The starting design is an 81-residue helical minibinder that lays its first and third helices against a tetratricopeptide repeat family protein from Cyanophyceae.

Target sequence: MATSLNNLANLYNSQGRYTEAEPLYLEALDLYKRLLGDNHPSVATSLNNLALLYYFQGRYTEAEPLYLEALDLRKRLLGDNHPDVAQSLNNLALLYYSQGRYTEAEPLYLEAINIATQALGENHPHTQTFYQNYLEMLSQLPEAELRQRFPDEVVEMLKPKPPHP

Starting binder sequence: MRVLILLMHVNRIIRDSKKYSLKELLELRKEIRSMYLSFSKEQKKKFVKVLKKIKEFFKERGDKLGQKVYDILAGGIDNDN

Here is the predicted structure of the unmutated complex.
């Protein structure tokens, strides 16, 4: 029952039908907690999915505590160096990035990248995705700040100028 | 993109050099070389050119541990002119 509710909610969320998805995610989360207890991986997944729904609606203040709870739960259940922890860190970083909170996002991206590199390798699709998200955030920083942190050649690769004569 | 990703990976490892043992650095070197060898001739040239700028960057800032970590990770690659 709870998995089916979550899957239907995921479909509605992917279609932008947020008002239809939300009550299904809430019911799925409640059912997972009742059936499996608060300290179960399915609860962390359900929290993450509800947080994503709020994130896509721009409801960042509602998403943040759900992402934090999912992250904490995954760390306790799976250990700090588990790939799912890296995914949760990346999600929280994206939330902060979307709010322009780059100083809070950066350490989370870097921790996610470090965990994924050690657990999965640098060539793994998840590791490369986390790097791409981090690079996108860096590309939004003022050029002067980037040049203090990186060689000019790296900054030019992050912010390529359009070709012209 | 893969050239920039690898450059950023190298830069991050050097910046966080305190957290890596020699054994871990040698394993990371193998991964970096594997990806580098998969690059085209043009990509290899660009990677080496910018990699040398990363070396200069940490040298200019007086980061002696970072310089040692750079030599472990990338020293053989940047001689590949």
């Amino acid at each position: 029952m709870a998995t089916s509710l979550n899957n239907l909610a995921n479909l509605y969320n992917s279609q932008g039908r947020y008002t239809e998805a939300e009550p299904l995610y809430l019911e799925a989360l409640d059912l997972y907690k009742r059936l499996l207890g608060d300290n179960h991986p399915s609860v962390a997944t359900s929290l993450n999915n509800l947080a994503l729904l709020y994130y896509f609606q721009g409801r960042y203040t509602e998403a943040e505590p759900l992402y934090l709870e999912a992250l904490d739960l995954r760390k306790r259940l799976l250990g700090d160096n588990h790939p799912d922890v890296a995914q949760s860190l990346n999600n929280l970083a994206l939330l902060y990035y979307s709010q322009g909170r780059y100083t809070e996002a950066e350490p989370l991206y870097l921790e996610a990248i470090n965990i994924a590199t050690q657990a999965l390798g640098e060539n793994h699709p998840h590791t490369q995705t986390f790097y791409q998200n981090y690079l996108e955030m860096l590309s939004q920083l003022p050029e002067a700040e980037l040049r203090q942190r990186f060689p000019d050649e790296v900054v030019e690769m992050l912010k390529p100028k359009p070709p012209h004569p | 993109m893969r050239v920039l990703i690898l450059l950023m990976h190298v830069n991050r490892i050097i910046r966080d050099s305190k957290k890596y043992s020699l054994k871990e650095l040698l394993e990371l070197r193998k991964e970096i070389r594997s990806m580098y060898l998969s690059f085209s001739k043009e990509q290899k040239k660009k990677f080496v050119k910018v990699l040398k700028k990363i070396k200069e960057f940490f040298k200019e800032r007086g980061d002696k541990l970072g310089q040692k970590v750079y030599d472990i990770l990338a020293g053989g690659i940047d001689n590949d002119n």

All structures and binding effects described here are computed, and none has been measured.

Along helix 1 of the binder, L4 rests on target M157 and L158, I5 on target Y131, and L7 on target M157. Binder M8 lies against target Y134, L138 and F150, with N11 also on target F150 and R12 on target L110, while binder R15 sits near the like charge of target R149. From helix 3, K46 meets target M157, V50 and K53 meet target E153, and I54 meets target P151. The ring of binder F57 covers target R149, F150 and P151, where a helix gives way to a loop. Each step makes replacements in the working design, the best binder so far.

In step 1, the binder carrying L7A+F57I is predicted to fall far short of the working design. The variant cannot be placed reliably on the target, so its contacts are unknown. Alanine probably cannot reach target M157 as leucine does, and isoleucine lacks the flat ring that covers target R149 to P151. Either replacement, or both, could be responsible.

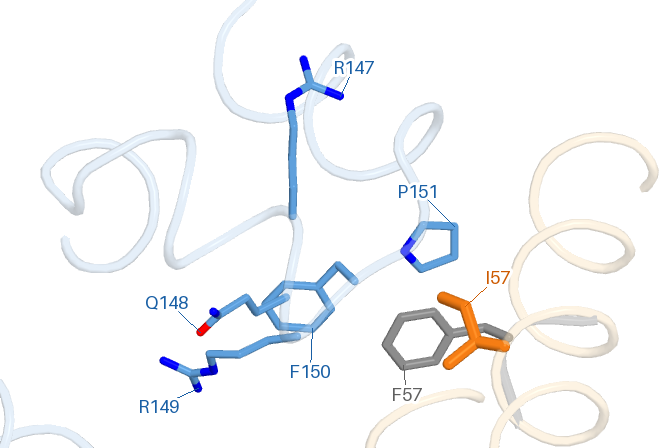
F57I near target R149, F150 and P151, with the variant laid onto the earlier pose, the old side chain in gray, the new in orange and target residues in blue. In every panel, a dashed line is a polar contact in that particular model; some don't hold up in repeat predictions, and the text doesn't count them.

Modeling of step 2 suggests that with F57M alone the binder loses affinity. No dependable pose emerges. Methionine is hydrophobic but flexible, so the loss implies that the target patch around F150 and P151 prefers a rigid aromatic face, a common partner for proline rings.

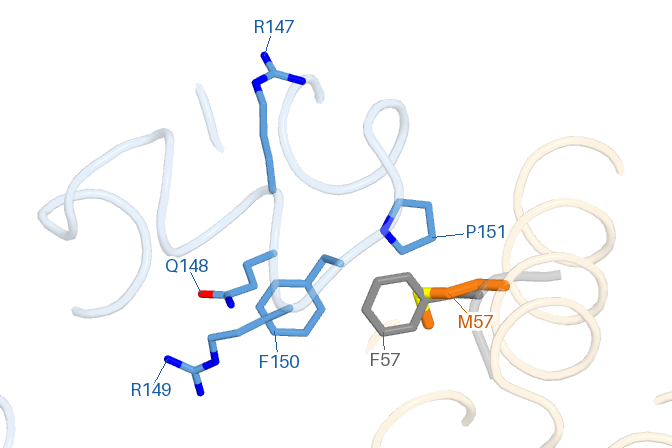
F57M beside the target stretch from R147 to P151.

According to the model, R12Y+M35Y in step 3 leaves the interface about as strong as before. Binder position 12 shifts from target L110 to P107, and Y35 in helix 2 reaches target Q118, where methionine had no regular partner. Binder R15 also gains a salt bridge to target E106 and a hydrogen bond to the backbone of target R149. These contacts bring no net advantage, and the replacements are not kept.

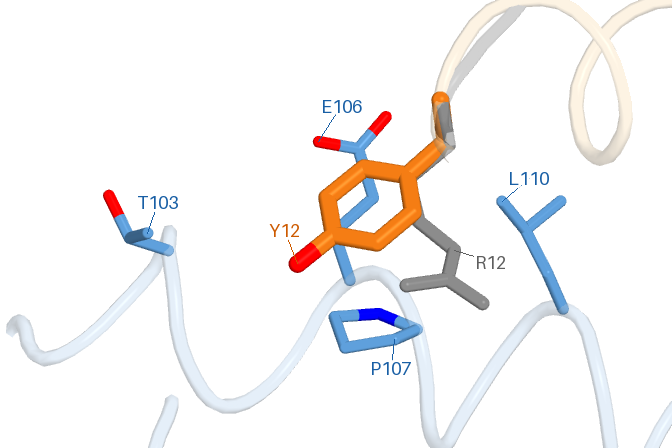
R12Y with target T103, E106, P107 and L110, the old binder laid onto the new pose.

Y20H, in step 4, is expected to leave binding essentially unchanged. This position lies in a binder loop, where neither ring holds on to the target. Elsewhere, binder R2, I5 and R15 pick up target T117, L110 and E106 respectively, while binder R12 lets go of target L110. The working design keeps its tyrosine.

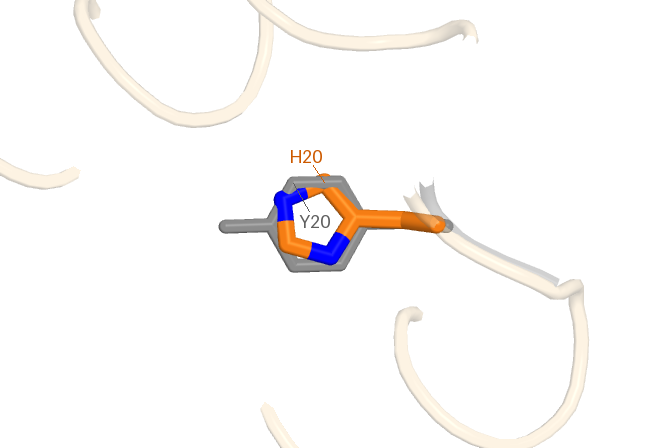
Y20H, with the old binder laid onto the new pose and no target residue near enough to draw.

The computed outcome of step 5, R2Y+I32R, is a large loss of binding. Neither original residue has a lasting target contact, and the variant's placement is uncertain, so contacts do not explain the result. One possibility is that a charge in place of the hydrophobic I32 disturbs the packing of the binder's own helices.

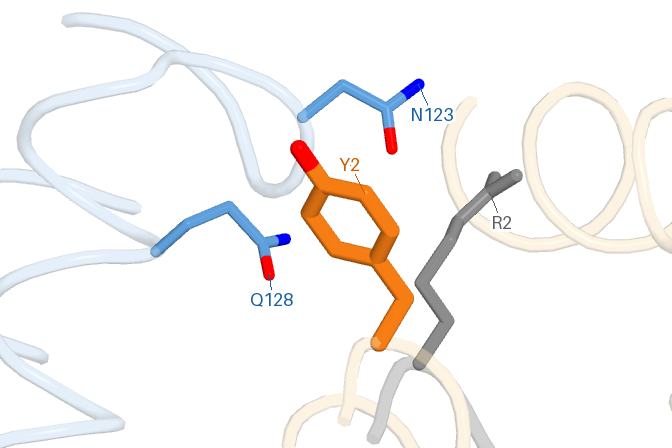
R2Y near target N123 and Q128.

With H9Y+K53T, in step 6, the binder is predicted to underperform the working design. Binder H9 has no consistent partner, whereas K53 lies against target E153. Threonine gives up lysine's reach and its positive charge beside that glutamate, and it suits a helix less well. Without a trustworthy pose, however, the bulkier tyrosine remains an equally possible cause.

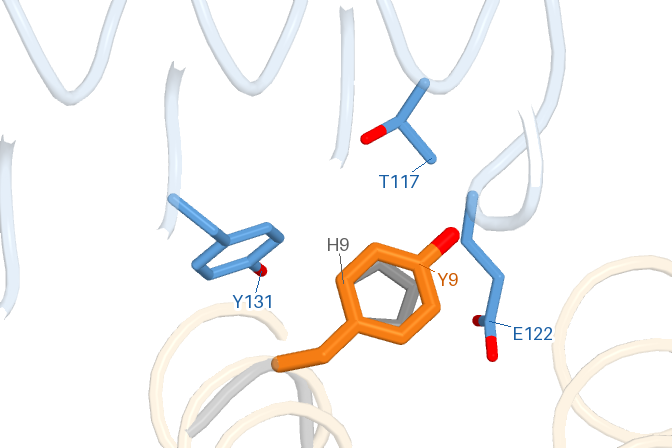
H9Y with target T117, E122 and Y131, the variant laid onto the earlier pose.

In step 7, modeling indicates that F57E costs the binder affinity. The variant has no well-defined position on the target. A glutamate might in principle pair with target R149, but any such attraction apparently fails to make up for losing the ring against target F150 and P151. The starting sequence is still the working design.

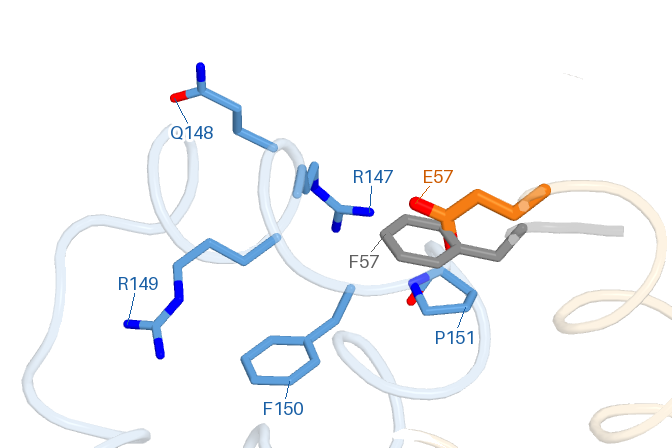
F57E alongside target R147, Q148, R149, F150 and P151.

The model finds that I5Q+M35R, in step 8, strengthens the interface. Binder Q5 keeps the contact with target Y131 and adds a hydrogen bond to target Q128, which isoleucine's side chain cannot make. R35 extends from helix 2 to form a salt bridge with E122 in a target loop, and binder M1 settles against target L135. Both replacements plausibly suit this polar part of the site, though their shares cannot be separated. Both enter the working design.

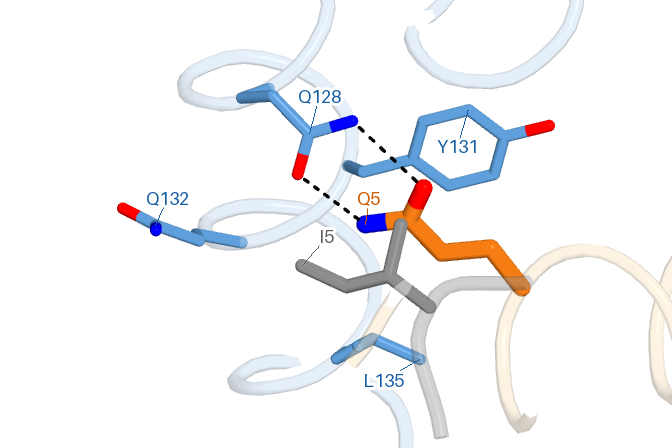
I5Q among target Q128, Y131, Q132 and L135.

M1S, in step 9, makes no appreciable difference to predicted binding. The small serine at the binder's N-terminus gives up methionine's contact with target L135, which suggests that this contact, made from a probably mobile chain end, is worth little. The working design stays as it is.

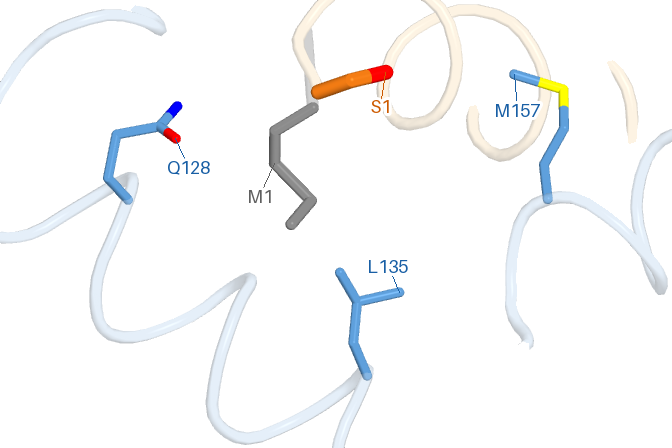
M1S with target Q128, L135 and M157.

For step 10, the modeled result of L7V+R61A is a large loss of binding. The shorter V7 leaves target M157 and only grazes target V154, while A61 drops a marginal contact with target R147. The disturbance spreads, as binder M8 parts from target Y134 and L135, and binder I54 from target P151. Position 7 is the likelier cause, given its firmer original contact, but this pair does not isolate it.

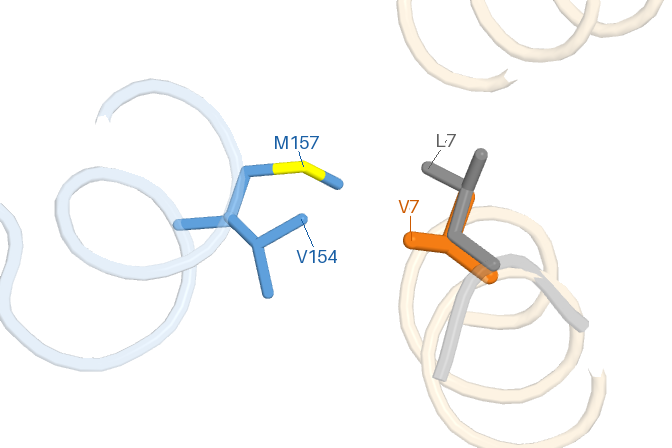
L7V next to target V154 and M157.

In step 11, the binder bearing Q5M+F57A is expected to bind less well than the working design. M5 lies against target Y131, Y134 and L135 but forfeits the hydrogen bond to target Q128, and A57 scarcely reaches target P151. Binder M1 and M8 gain contacts, and binder R15 moves clear of target R149. The added packing seems not to repay the missing ring and hydrogen bond.

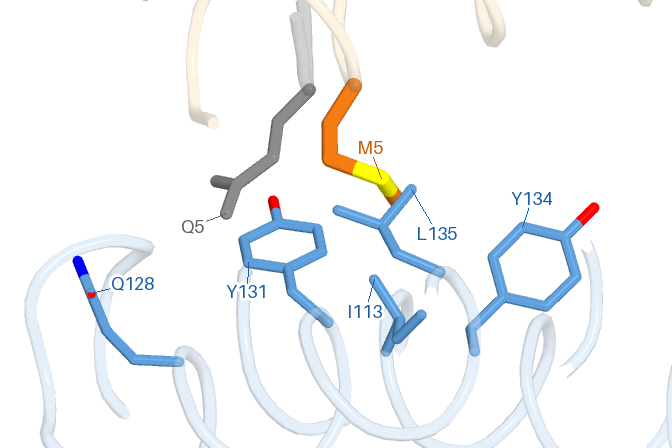
Q5M amid target Q128, Y131, Y134 and L135.

Calculations for step 12 suggest that with L7F the binder loses much of its affinity. No reliable pose is found, but the ring is plausibly too bulky for the space that leucine occupies against target M157. Together with the variants containing alanine and valine, this points to a narrow size preference at binder position 7.

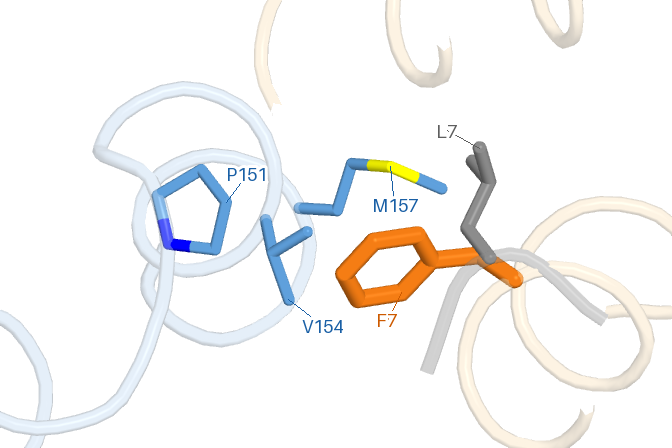
L7F near target P151, V154 and M157.

In the model, L4F greatly weakens the interface at step 13. Binder L4 fits against target M157 and L158, whereas the phenylalanine variant cannot be positioned with any certainty. Both side chains are hydrophobic, so shape is the probable difficulty, as it is one helical turn away at position 7.

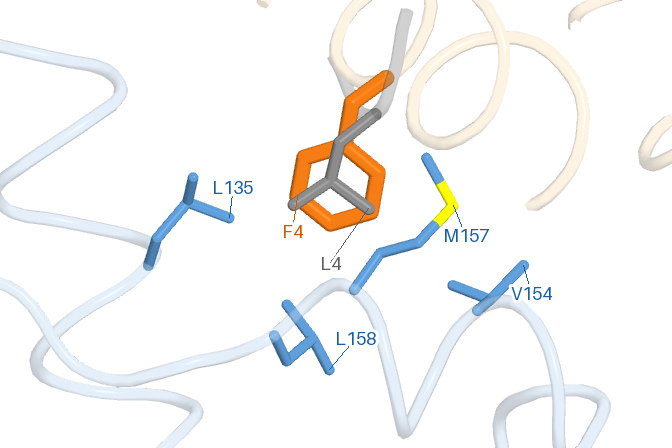
L4F with target L135, V154, M157 and L158.

L4K+F57S, in step 14, sharply reduces predicted binding. The new contacts are unresolved, but the old ones suggest why. Lysine brings a charge to the nonpolar surface of target M157 and L158, and serine is too small to cover target F150 and P151. Both contacting helices may therefore lose their hold at once.

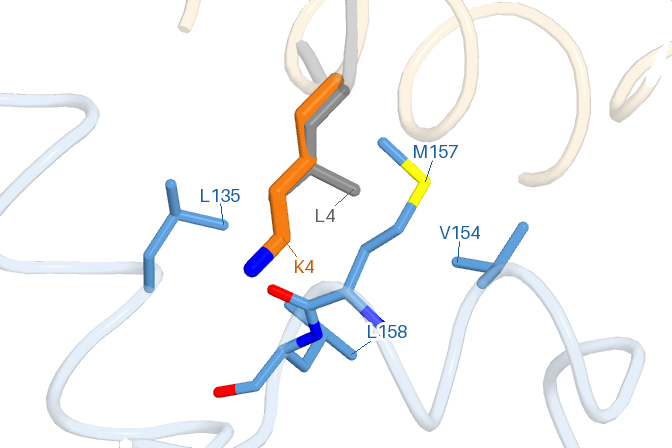
L4K near target L135, V154, M157 and L158, the variant laid onto the earlier pose.

The predicted outcome of M8V, in step 15, is a large gain in binding. In the working design, M8 touches target Y134, L135, F150 and L158, and valine retains only L135 and F150. A shorter list of partners does not itself explain a gain. Perhaps the compact valine lets helix 1 seat more comfortably, and it has less flexibility to surrender on binding. M8V is carried forward.

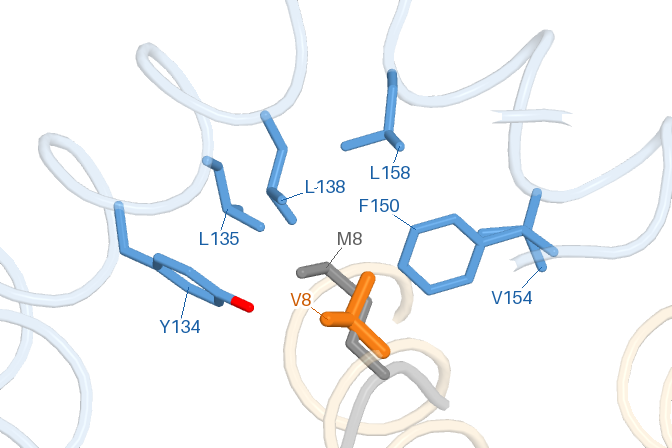
M8V surrounded by target Y134, L135, L138, F150, V154 and L158.

In step 16, the binder carrying M1S+R12N+E31Q is predicted to outperform the working design. N12 exchanges arginine's contact with target L110 for a hydrogen bond to target Y134. Binder position 31 merely brushes the target, at T117 before and Q118 afterward, and position 1 has no persistent partner in either form. The new hydrogen bond is a reasonable explanation, although no variant tests R12N alone. All three replacements are kept.

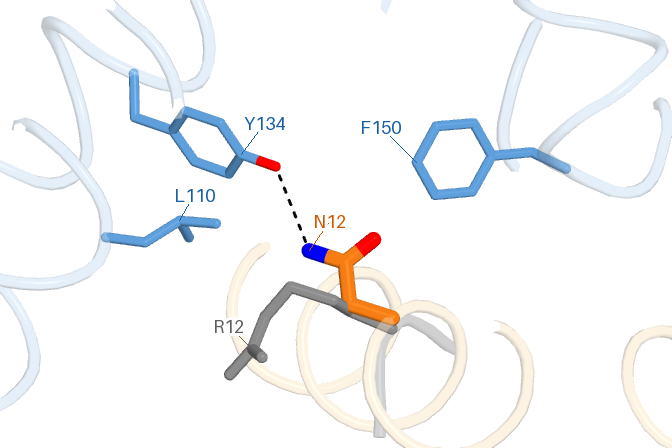
R12N with target L110, Y134 and F150.

The best design overall thus carries M1S+I5Q+M8V+R12N+E31Q+M35R. It is predicted to bind far better than the starting design, and its interface is modeled with confidence.

Final binder sequence: SRVLQLLVHVNNIIRDSKKYSLKELLELRKQIRSRYLSFSKEQKKKFVKVLKKIKEFFKERGDKLGQKVYDILAGGIDNDN

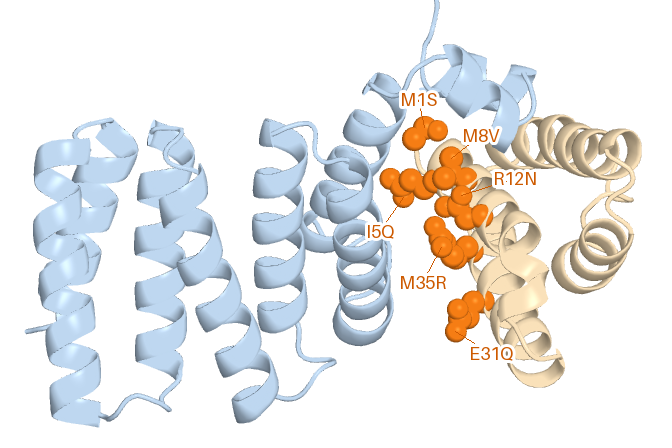
The whole final complex, with the target in pale blue, the binder in pale orange and side chains that differ from the start as orange spheres.

For this target, the predictions favor a closely fitted hydrophobic center. Binder positions 4 and 7 do best with leucine against target M157, with L4 also reaching target L135 and L158. Position 8 does much better with compact valine than with methionine, resting on target L135 and F150. On helix 3, phenylalanine is preferred at position 57 over target R149 to P151, alongside binder I54 on target P151 and V154.

Around that center, the predictions favor polar side chains with specific partners: binder Q5 with target Q128, N12 with target Y134, and R35 with target E122 and Y131, although each arrived together with other replacements. In the final model, binder R2 and N11 also form hydrogen bonds, to target N123 and the backbone of target R149 respectively. The predictions argue against phenylalanine at binder positions 4 and 7 and against removing the ring at 57. Less directly, they disfavor a shorter side chain at 7 or a charge at 4. Added contacts alone are a poor guide to predicted binding, which here seems to depend more on how well each side chain fits its place.